Mutations in a minibinder against UPF0235 protein GX298_08445

The target was UPF0235 protein GX298_08445, from Planctomycetota.

Target sequence: MSKRADKTADTSEVSPVPFARFTVKVVPGSSRTQCCGVHDGMMRIRLAAPPEKGKANKALIAYLAGLLSVKKNAVRILSGQAAPIKQIVVEGLDDATVTACLDRATS

Starting binder sequence: SEEEKEELKKELKKLLKKIKNDPKDLKEVVNAIDDIPKEDIIDILREFKFSEKILRYLRIMIYFYLQGYSPIGPKLSKKERKEIFLDYLDQQ

Computed backbone of the complex, before any changes:
């Protein structure tokens, strides 16, 4: 009878929230943080942050959270903590939404 | 075989029972799920109750490690995604 409702509920609790992943290349600084566009499949971001590594990563997370209108704890650096190329995961938005936001920020 | 698949699922269930509120406990889970179909992993996970903290890491594991989709960025192999996620857990 209503087996489709059961299957929908079966998939929701472990994966009820959309996610997006994208790759960022952090490029040498400027006076302000900005999205510079997708090049070679990566979003290039000029990051205005103090030289201390913890502060740079916090600034990147804060910038992306503000840009995407999500809480800071929804933005995670999965890899590249100490490298310019970083894998970013965002909880609460799907890939299409994040792509559109990043495109708009670049224009 | 069906017997091998059931043994793998039993081992996964044993590991899931050991999880406390530490995301590093998921490292053994990541290593145990390589040969279990994704749908079976999701069905098994639904049998357990997890803290909200652990649920967030499980959702990332399913999204990033098991599904592996990314419209922006280089294609990552399953091996690369596993190493990235295990390293991420170590940093938590």
């Amino acid at each position: 009878m209503s087996k489709r409702a059961d299957k929908t509920a079966d998939t929701s609790e472990v994966s009820p929230v959309p996610f997006a992943r994208f790759t960022v290349k952090v490029v040498p600084g400027s006076s302000r943080t900005q999205c510079c566009g997708v090049h070679d499949g990566m979003m290039r971001i000029r990051l205005a942050a103090p030289p201390e590594k913890g502060k740079a990563n916090k600034a990147l997370i804060a910038y992306l959270a503000g840009l995407l209108s999500v809480k800071k704890n929804a933005v995670r650096i999965l890899s590249g903590q100490a490298a310019p190329i970083k894998q970013i995961v965002v909880e609460g938005l799907d890939d299409a939404t994040v792509t559109a936001c990043l495109d708009r920020a670049t224009s | 075989s069906e017997e091998e698949k059931e043994e793998l699922k039993k081992e996964l269930k044993k590991l899931l029972k050991k999880i406390k509120n530490d995301p590093k406990d998921l490292k053994e889970v990541v290593n145990a799920i390589d040969d279990i179909p994704k749908e079976d992993i999701i069905d098994i996970l639904r049998e357990f109750k997890f803290s909200e903290k652990i649920l967030r890491y499980l959702r990332i594991m399913i999204y990033f490690y098991l599904q592996g989709y990314s419209p922006i960025g280089p294609k990552l192999s399953k091996k690369e995604r596993k190493e990235i996620f295990l390293d991420y857990l170590d940093q938590q």

All structures and binding effects reported here were predicted by computation rather than measured.

Trial 1. R56K + I60K changed helix 4 of the starting design, the first parent (the best design so far). R56->K replaced an arginine bonded to target E91 and the N73 backbone; I60->K replaced an isoleucine packed against target F19, R76 and L78. Predicted engagement was far worse than the parent's. No reliable pose emerged, possibly because lysine 60 brought charge to a largely nonpolar patch, although neither mutation was isolated.

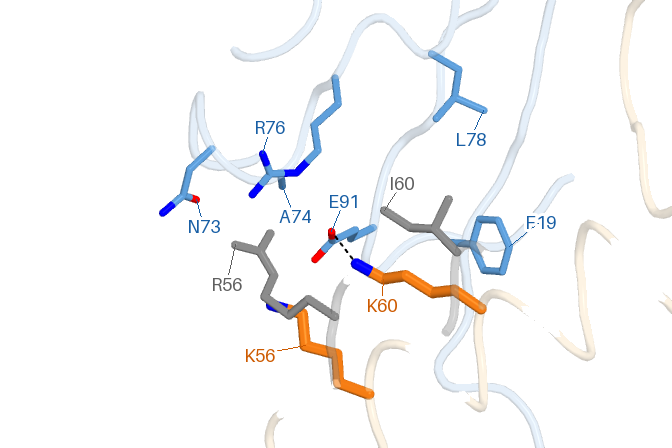
R56->K + I60->K, with old side chains in gray, new ones in orange and target residues, including F19, R76, L78 and E91, in blue. These views use one predicted model apiece and draw its polar contacts as dashes; the text follows the consensus of the predictions, so the two can differ.

Trial 2. Y63->F altered a tyrosine that lay against target F19, A20 and R21 and hydrogen-bonded to D95 and the R21 backbone. Modelled binding was about as strong as the parent's. Phenylalanine lost both hydrogen bonds but kept the packing and added target V89, suggesting that the hydroxyl was dispensable.

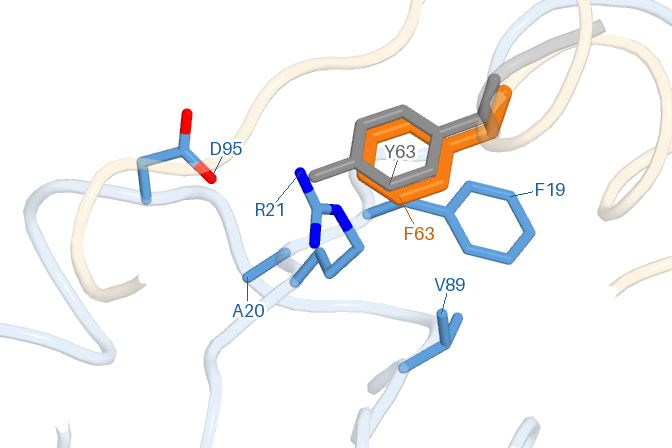
Y63->F with target F19, R21, V89 and D95.

Trial 3. R56->S replaced the arginine that paired with target E91 and sat near the like-charged target R76. Predicted affinity was essentially unaltered. Serine hydrogen-bonded to target R76, so this bond and reduced repulsion may have offset the lost salt bridge.

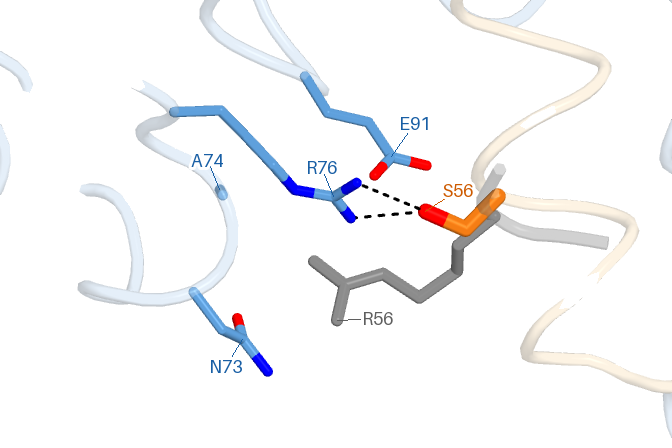
R56->S with target N73, R76 and E91.

Trial 4. Q91->R changed a helix 5 glutamine that only grazed target Q81. Computed binding stayed about level. Arginine rested against target Q81 and hydrogen-bonded to the L78 backbone, but these peripheral contacts apparently added little.

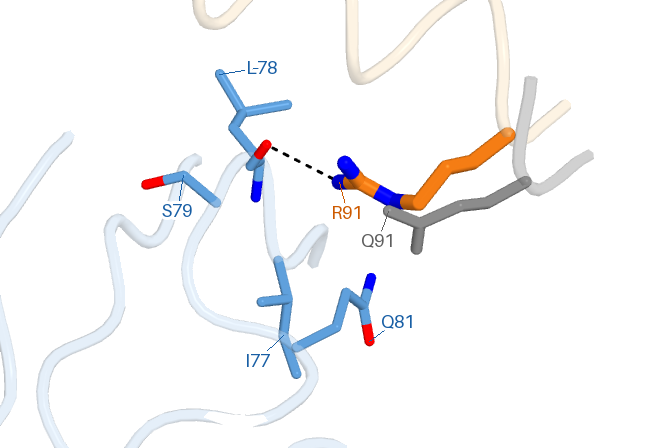
Q91->R with target L78 and Q81.

Trial 5. Y57->F removed the hydroxyl from a helix 4 residue in marginal contact with target R76. The target was predicted to be engaged about as well as by the parent. Phenylalanine made no persistent contact, consistent with a minor role for this position.

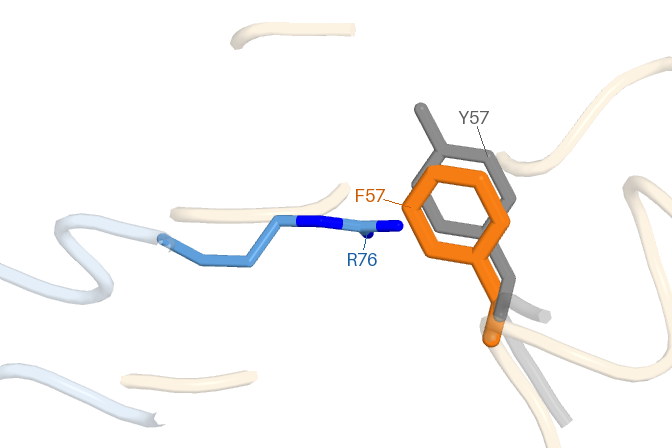
Y57->F with target R76.

Trial 6. Q67->D replaced a helix 4 glutamine that had no stable target contact. Modelled binding was stronger than the parent's, and the mutation was carried forward. Aspartate also lacked a stable contact, while binder I60 reached target V89 and binder Y63 shifted from target R21 toward S15. The contacts did not clearly explain the gain; longer-range electrostatic attraction was one possibility.

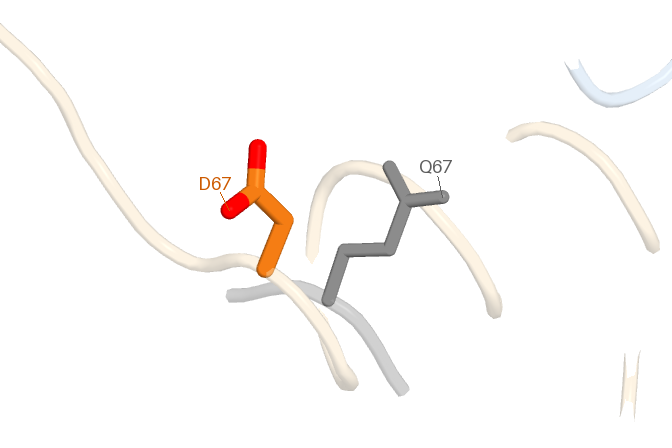
Q67->D, with no target residue near enough to be drawn.

Trial 7. R56->K + S70->K changed the partner of target E91 and a loop serine that touched target R21 and hydrogen-bonded to its backbone. Predicted affinity was severely compromised. Binder K56 kept the salt bridge but lay near target K7 and R76, while binder K70 met target R21 without the hydrogen bond. Repulsion between positive charges at either site could have contributed.

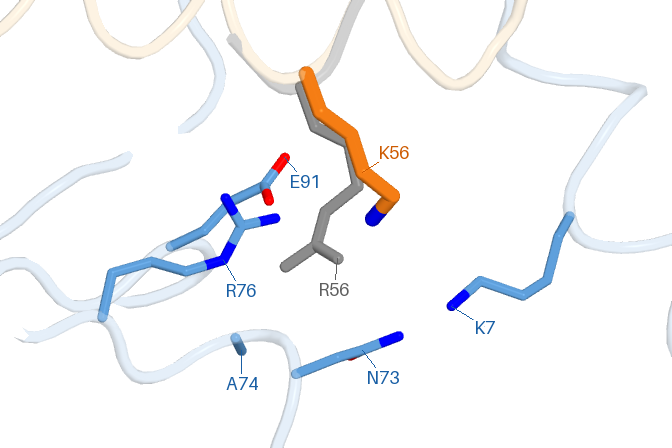
R56->K with target K7, R76 and E91.

Trial 8. S51->Y + E52->N replaced a loop serine without lasting target contact and a helix 4 glutamate that brushed target K7. Computed binding fell sharply. Neither new residue held the target, but the binder shifted and its R56 lost contact with target N73 and R76. The effect was probably indirect and could not be assigned to one mutation.

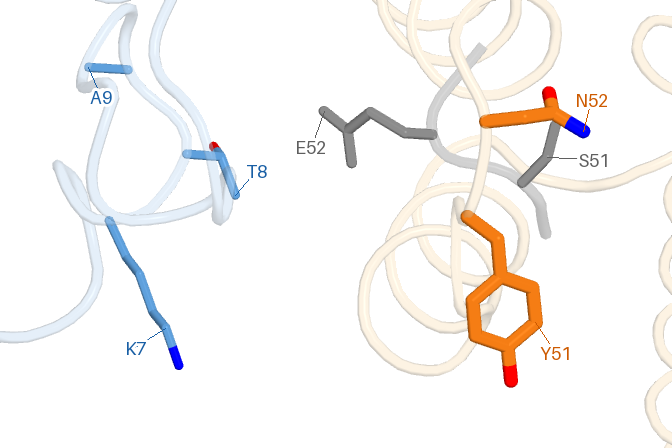
S51->Y + E52->N with target K7, T8 and A9.

Trial 9. F64->W enlarged a helix 4 ring resting on target R21 and L78. The target was predicted to be engaged better than by the parent, and the mutation was kept. Tryptophan retained both contacts and reached target V89, while binder D67 formed a salt bridge with target R21. Fuller coverage of the strand surface and this charge pair probably both helped.

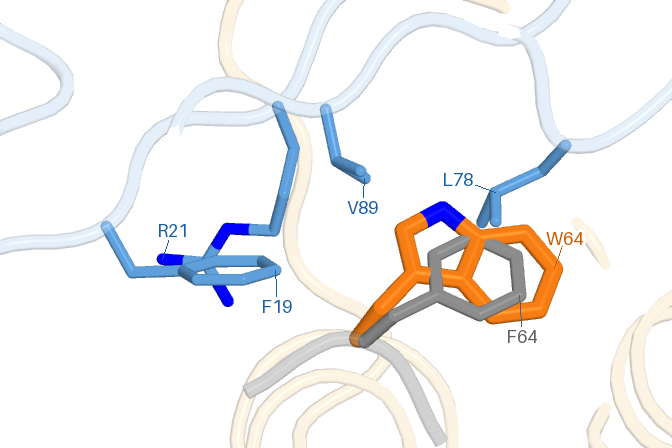
F64->W with target F19, R21, L78 and V89.

Trial 10. R59->L replaced a helix 4 arginine that lay against target F19 and formed a salt bridge with E91. Modelled binding was much weaker than the parent's. Leucine contacted target V17 and F19, but this packing apparently could not compensate for losing the salt bridge and nearby contacts of binder R56 and I60.

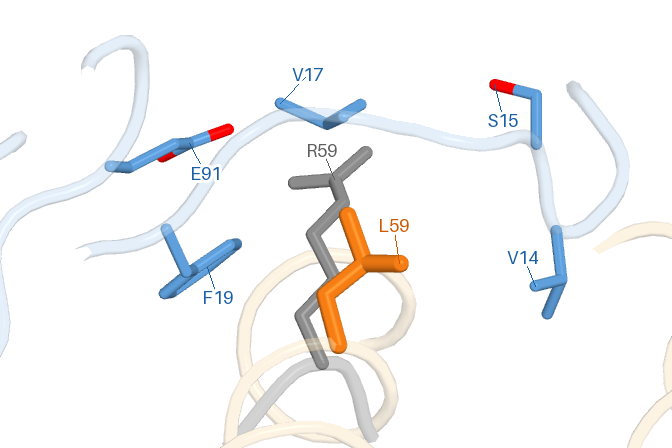
R59->L with target V17, F19 and E91.

Trial 11. S70->P changed the serine hydrogen-bonded to the target R21 backbone. Predicted affinity was reduced. Proline, which cannot donate a hydrogen bond, only packed against target R21; binder D67 lost its salt bridge, and binder W64 lost target V89. The rigid ring may have disturbed the loop and its neighbours.

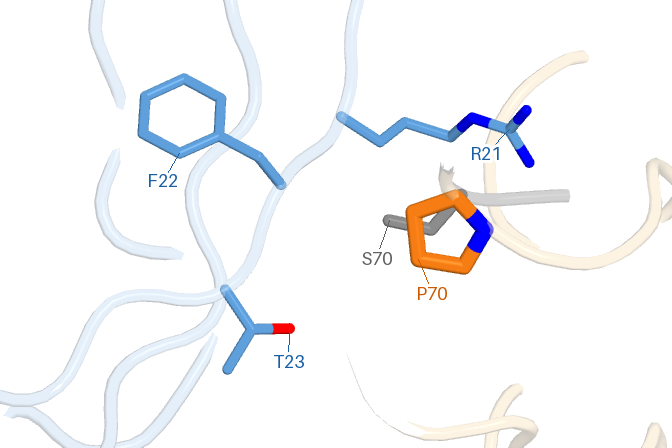
S70->P with target R21, F22 and T23.

Trial 12. R59->Y + S70->E replaced the arginine contacting target F19 and E91 and the serine bonded to target R21. Computed binding rose, and the double mutant became the parent. Tyrosine covered target V17 and F19, as leucine had, but also hydrogen-bonded to the S15 backbone. Glutamate lay along target R21 and F22 and hydrogen-bonded to the T23 backbone and side chain. Binder K49 and F50 also gained contacts with target S12. The added hydrogen bonds plausibly helped, but neither mutation could be credited alone.

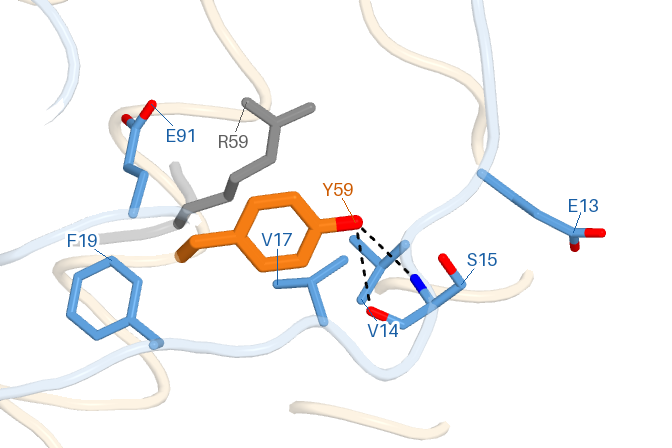
R59->Y with target S15, V17, F19 and E91.

Trial 13. S51->L + I84->L changed a serine that skimmed target D10 and T11 and a helix 5 isoleucine seated on target L78 and S79. Predicted engagement was far worse than the parent's. No dependable pose was obtained, leaving the cause unresolved, though trial 8 had also put a bulky residue at binder position 51.

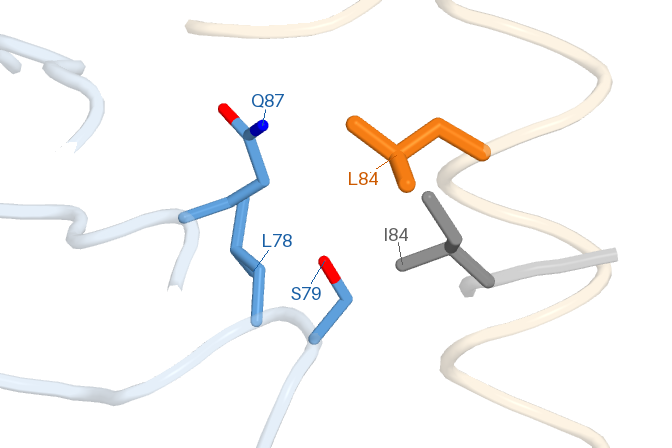
I84->L with target L78, S79 and Q87.

Trial 14. Y69->N + I72->M altered two loop residues whose backbones bonded to target R21 and T23, respectively; the isoleucine also packed against target V38, M42 and M43. Modelled binding was much weaker than the parent's. Those contacts survived, and methionine additionally reached target T99 and L102. Apart from binder I60 leaving target R76, the contacts offered little explanation.

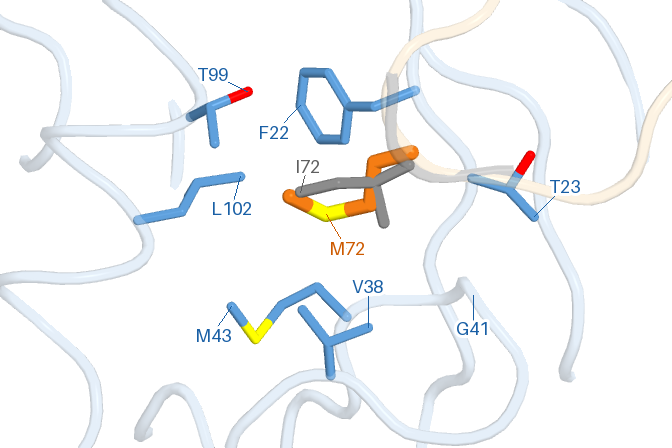
I72->M with target T23, V38, M43, T99 and L102.

Trial 15. R56->W + Y88->E replaced the arginine contacting target N73, R76 and E91 and a helix 5 tyrosine lying on target L78. Predicted affinity was severely compromised. The binder could not be placed with confidence. Either a bulky ring at a polar site or a charge beside target L78 might have been responsible.

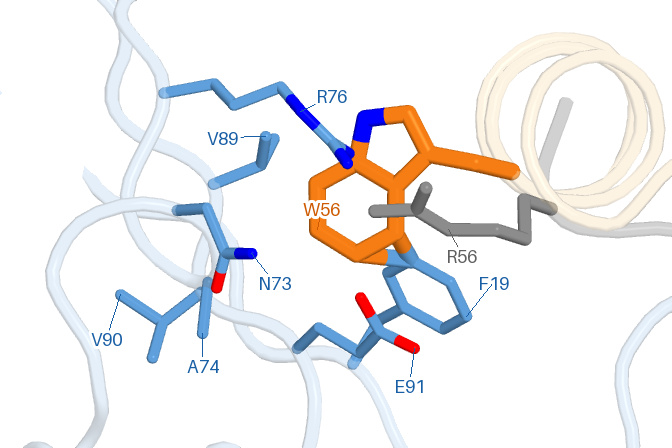
R56->W with target N73, R76 and E91.

Trial 16. D67->Q restored the original residue where aspartate now paired with target R21. Computed binding dropped steeply. No reliable pose remained, and this single reversal suggested that the negative charge was important to the parent's interface.

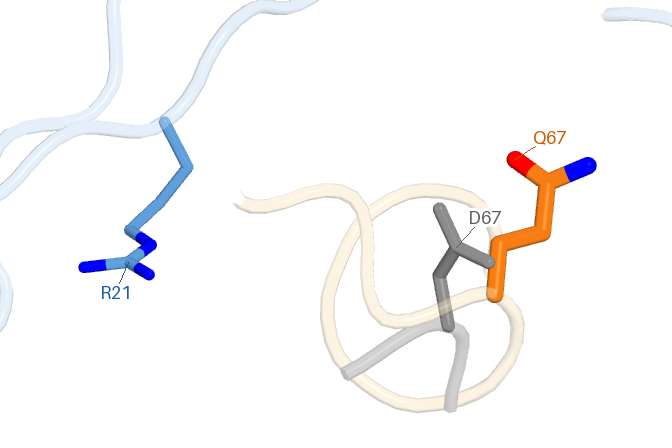
D67->Q with target R21.

Trial 17. W64->L + G73->E changed the tryptophan covering target R21, L78 and V89 and a loop glycine bonded backbone to backbone with target G41. The target was predicted to be engaged far less well than by the parent. Leucine missed target V89, glutamate only grazed target G41, and the pose moved. Reduced packing, loss of glycine's backbone freedom, or both were plausible causes.

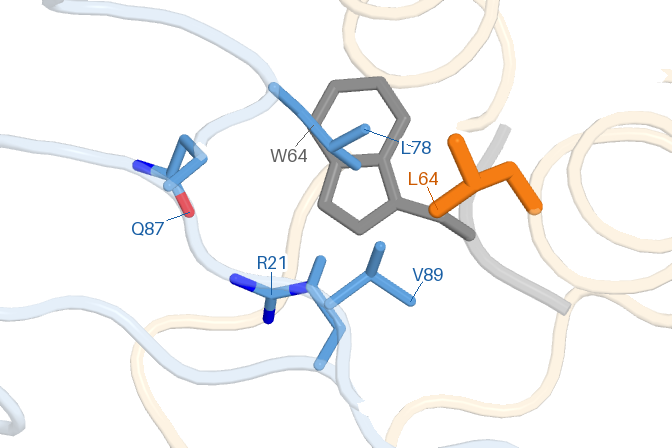
W64->L with target R21, L78 and V89.

Trial 18. K49->Y + P74->T replaced a loop lysine lying along target T11, S12 and E13 and a loop proline resting on target T23. Modelled binding was much weaker than the parent's. Tyrosine kept the lysine's contacts, but threonine scarcely reached target T23, and binder Y63 lost target V17. Removing proline may have loosened the loop, although the mutations were not tested separately.

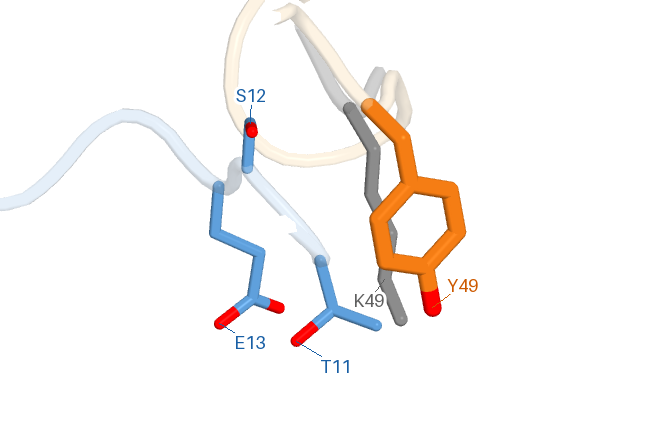
K49->Y with target T11, S12 and E13.

The best design came from trial 12 and carried R59->Y + W64 (from F64->W) + Q67->D + S70->E. It was predicted to bind far better than the starting design, with a confidently modelled interface.

Final binder sequence: SEEEKEELKKELKKLLKKIKNDPKDLKEVVNAIDDIPKEDIIDILREFKFSEKILRYLYIMIYWYLDGYEPIGPKLSKKERKEIFLDYLDQQ

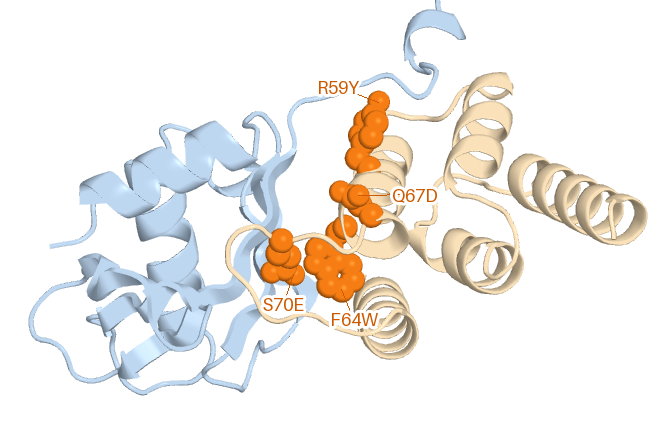
The final complex, with the target in pale blue, the binder in pale orange and side chains that differ from the start as orange spheres.

The predictions favored a binder whose helix 4 covered target V17, F19, L78 and V89 with aromatic and nonpolar side chains: Y59, I60, tyrosine or phenylalanine at 63, and tryptophan at 64. They also favored aspartate at binder position 67, opposite target R21, and the hydrogen-bonding Y59 and E70, tested only together. Binder I72, G73 and P74 supplied backbone bonds and packing around target T23 and G41, while binder I84 and Y88 covered target L78.

The predictions argued against glutamine at binder position 67, leucine at 59 and proline at 70. Paired mutations gave less certain warnings against lysine at 60 or 70, bulky residues at 51, and replacing the binder's Y69, I72, G73 or P74. Single changes at binder positions 56, 57 and 91 made little difference, and added contacts alone did not ensure stronger predicted binding.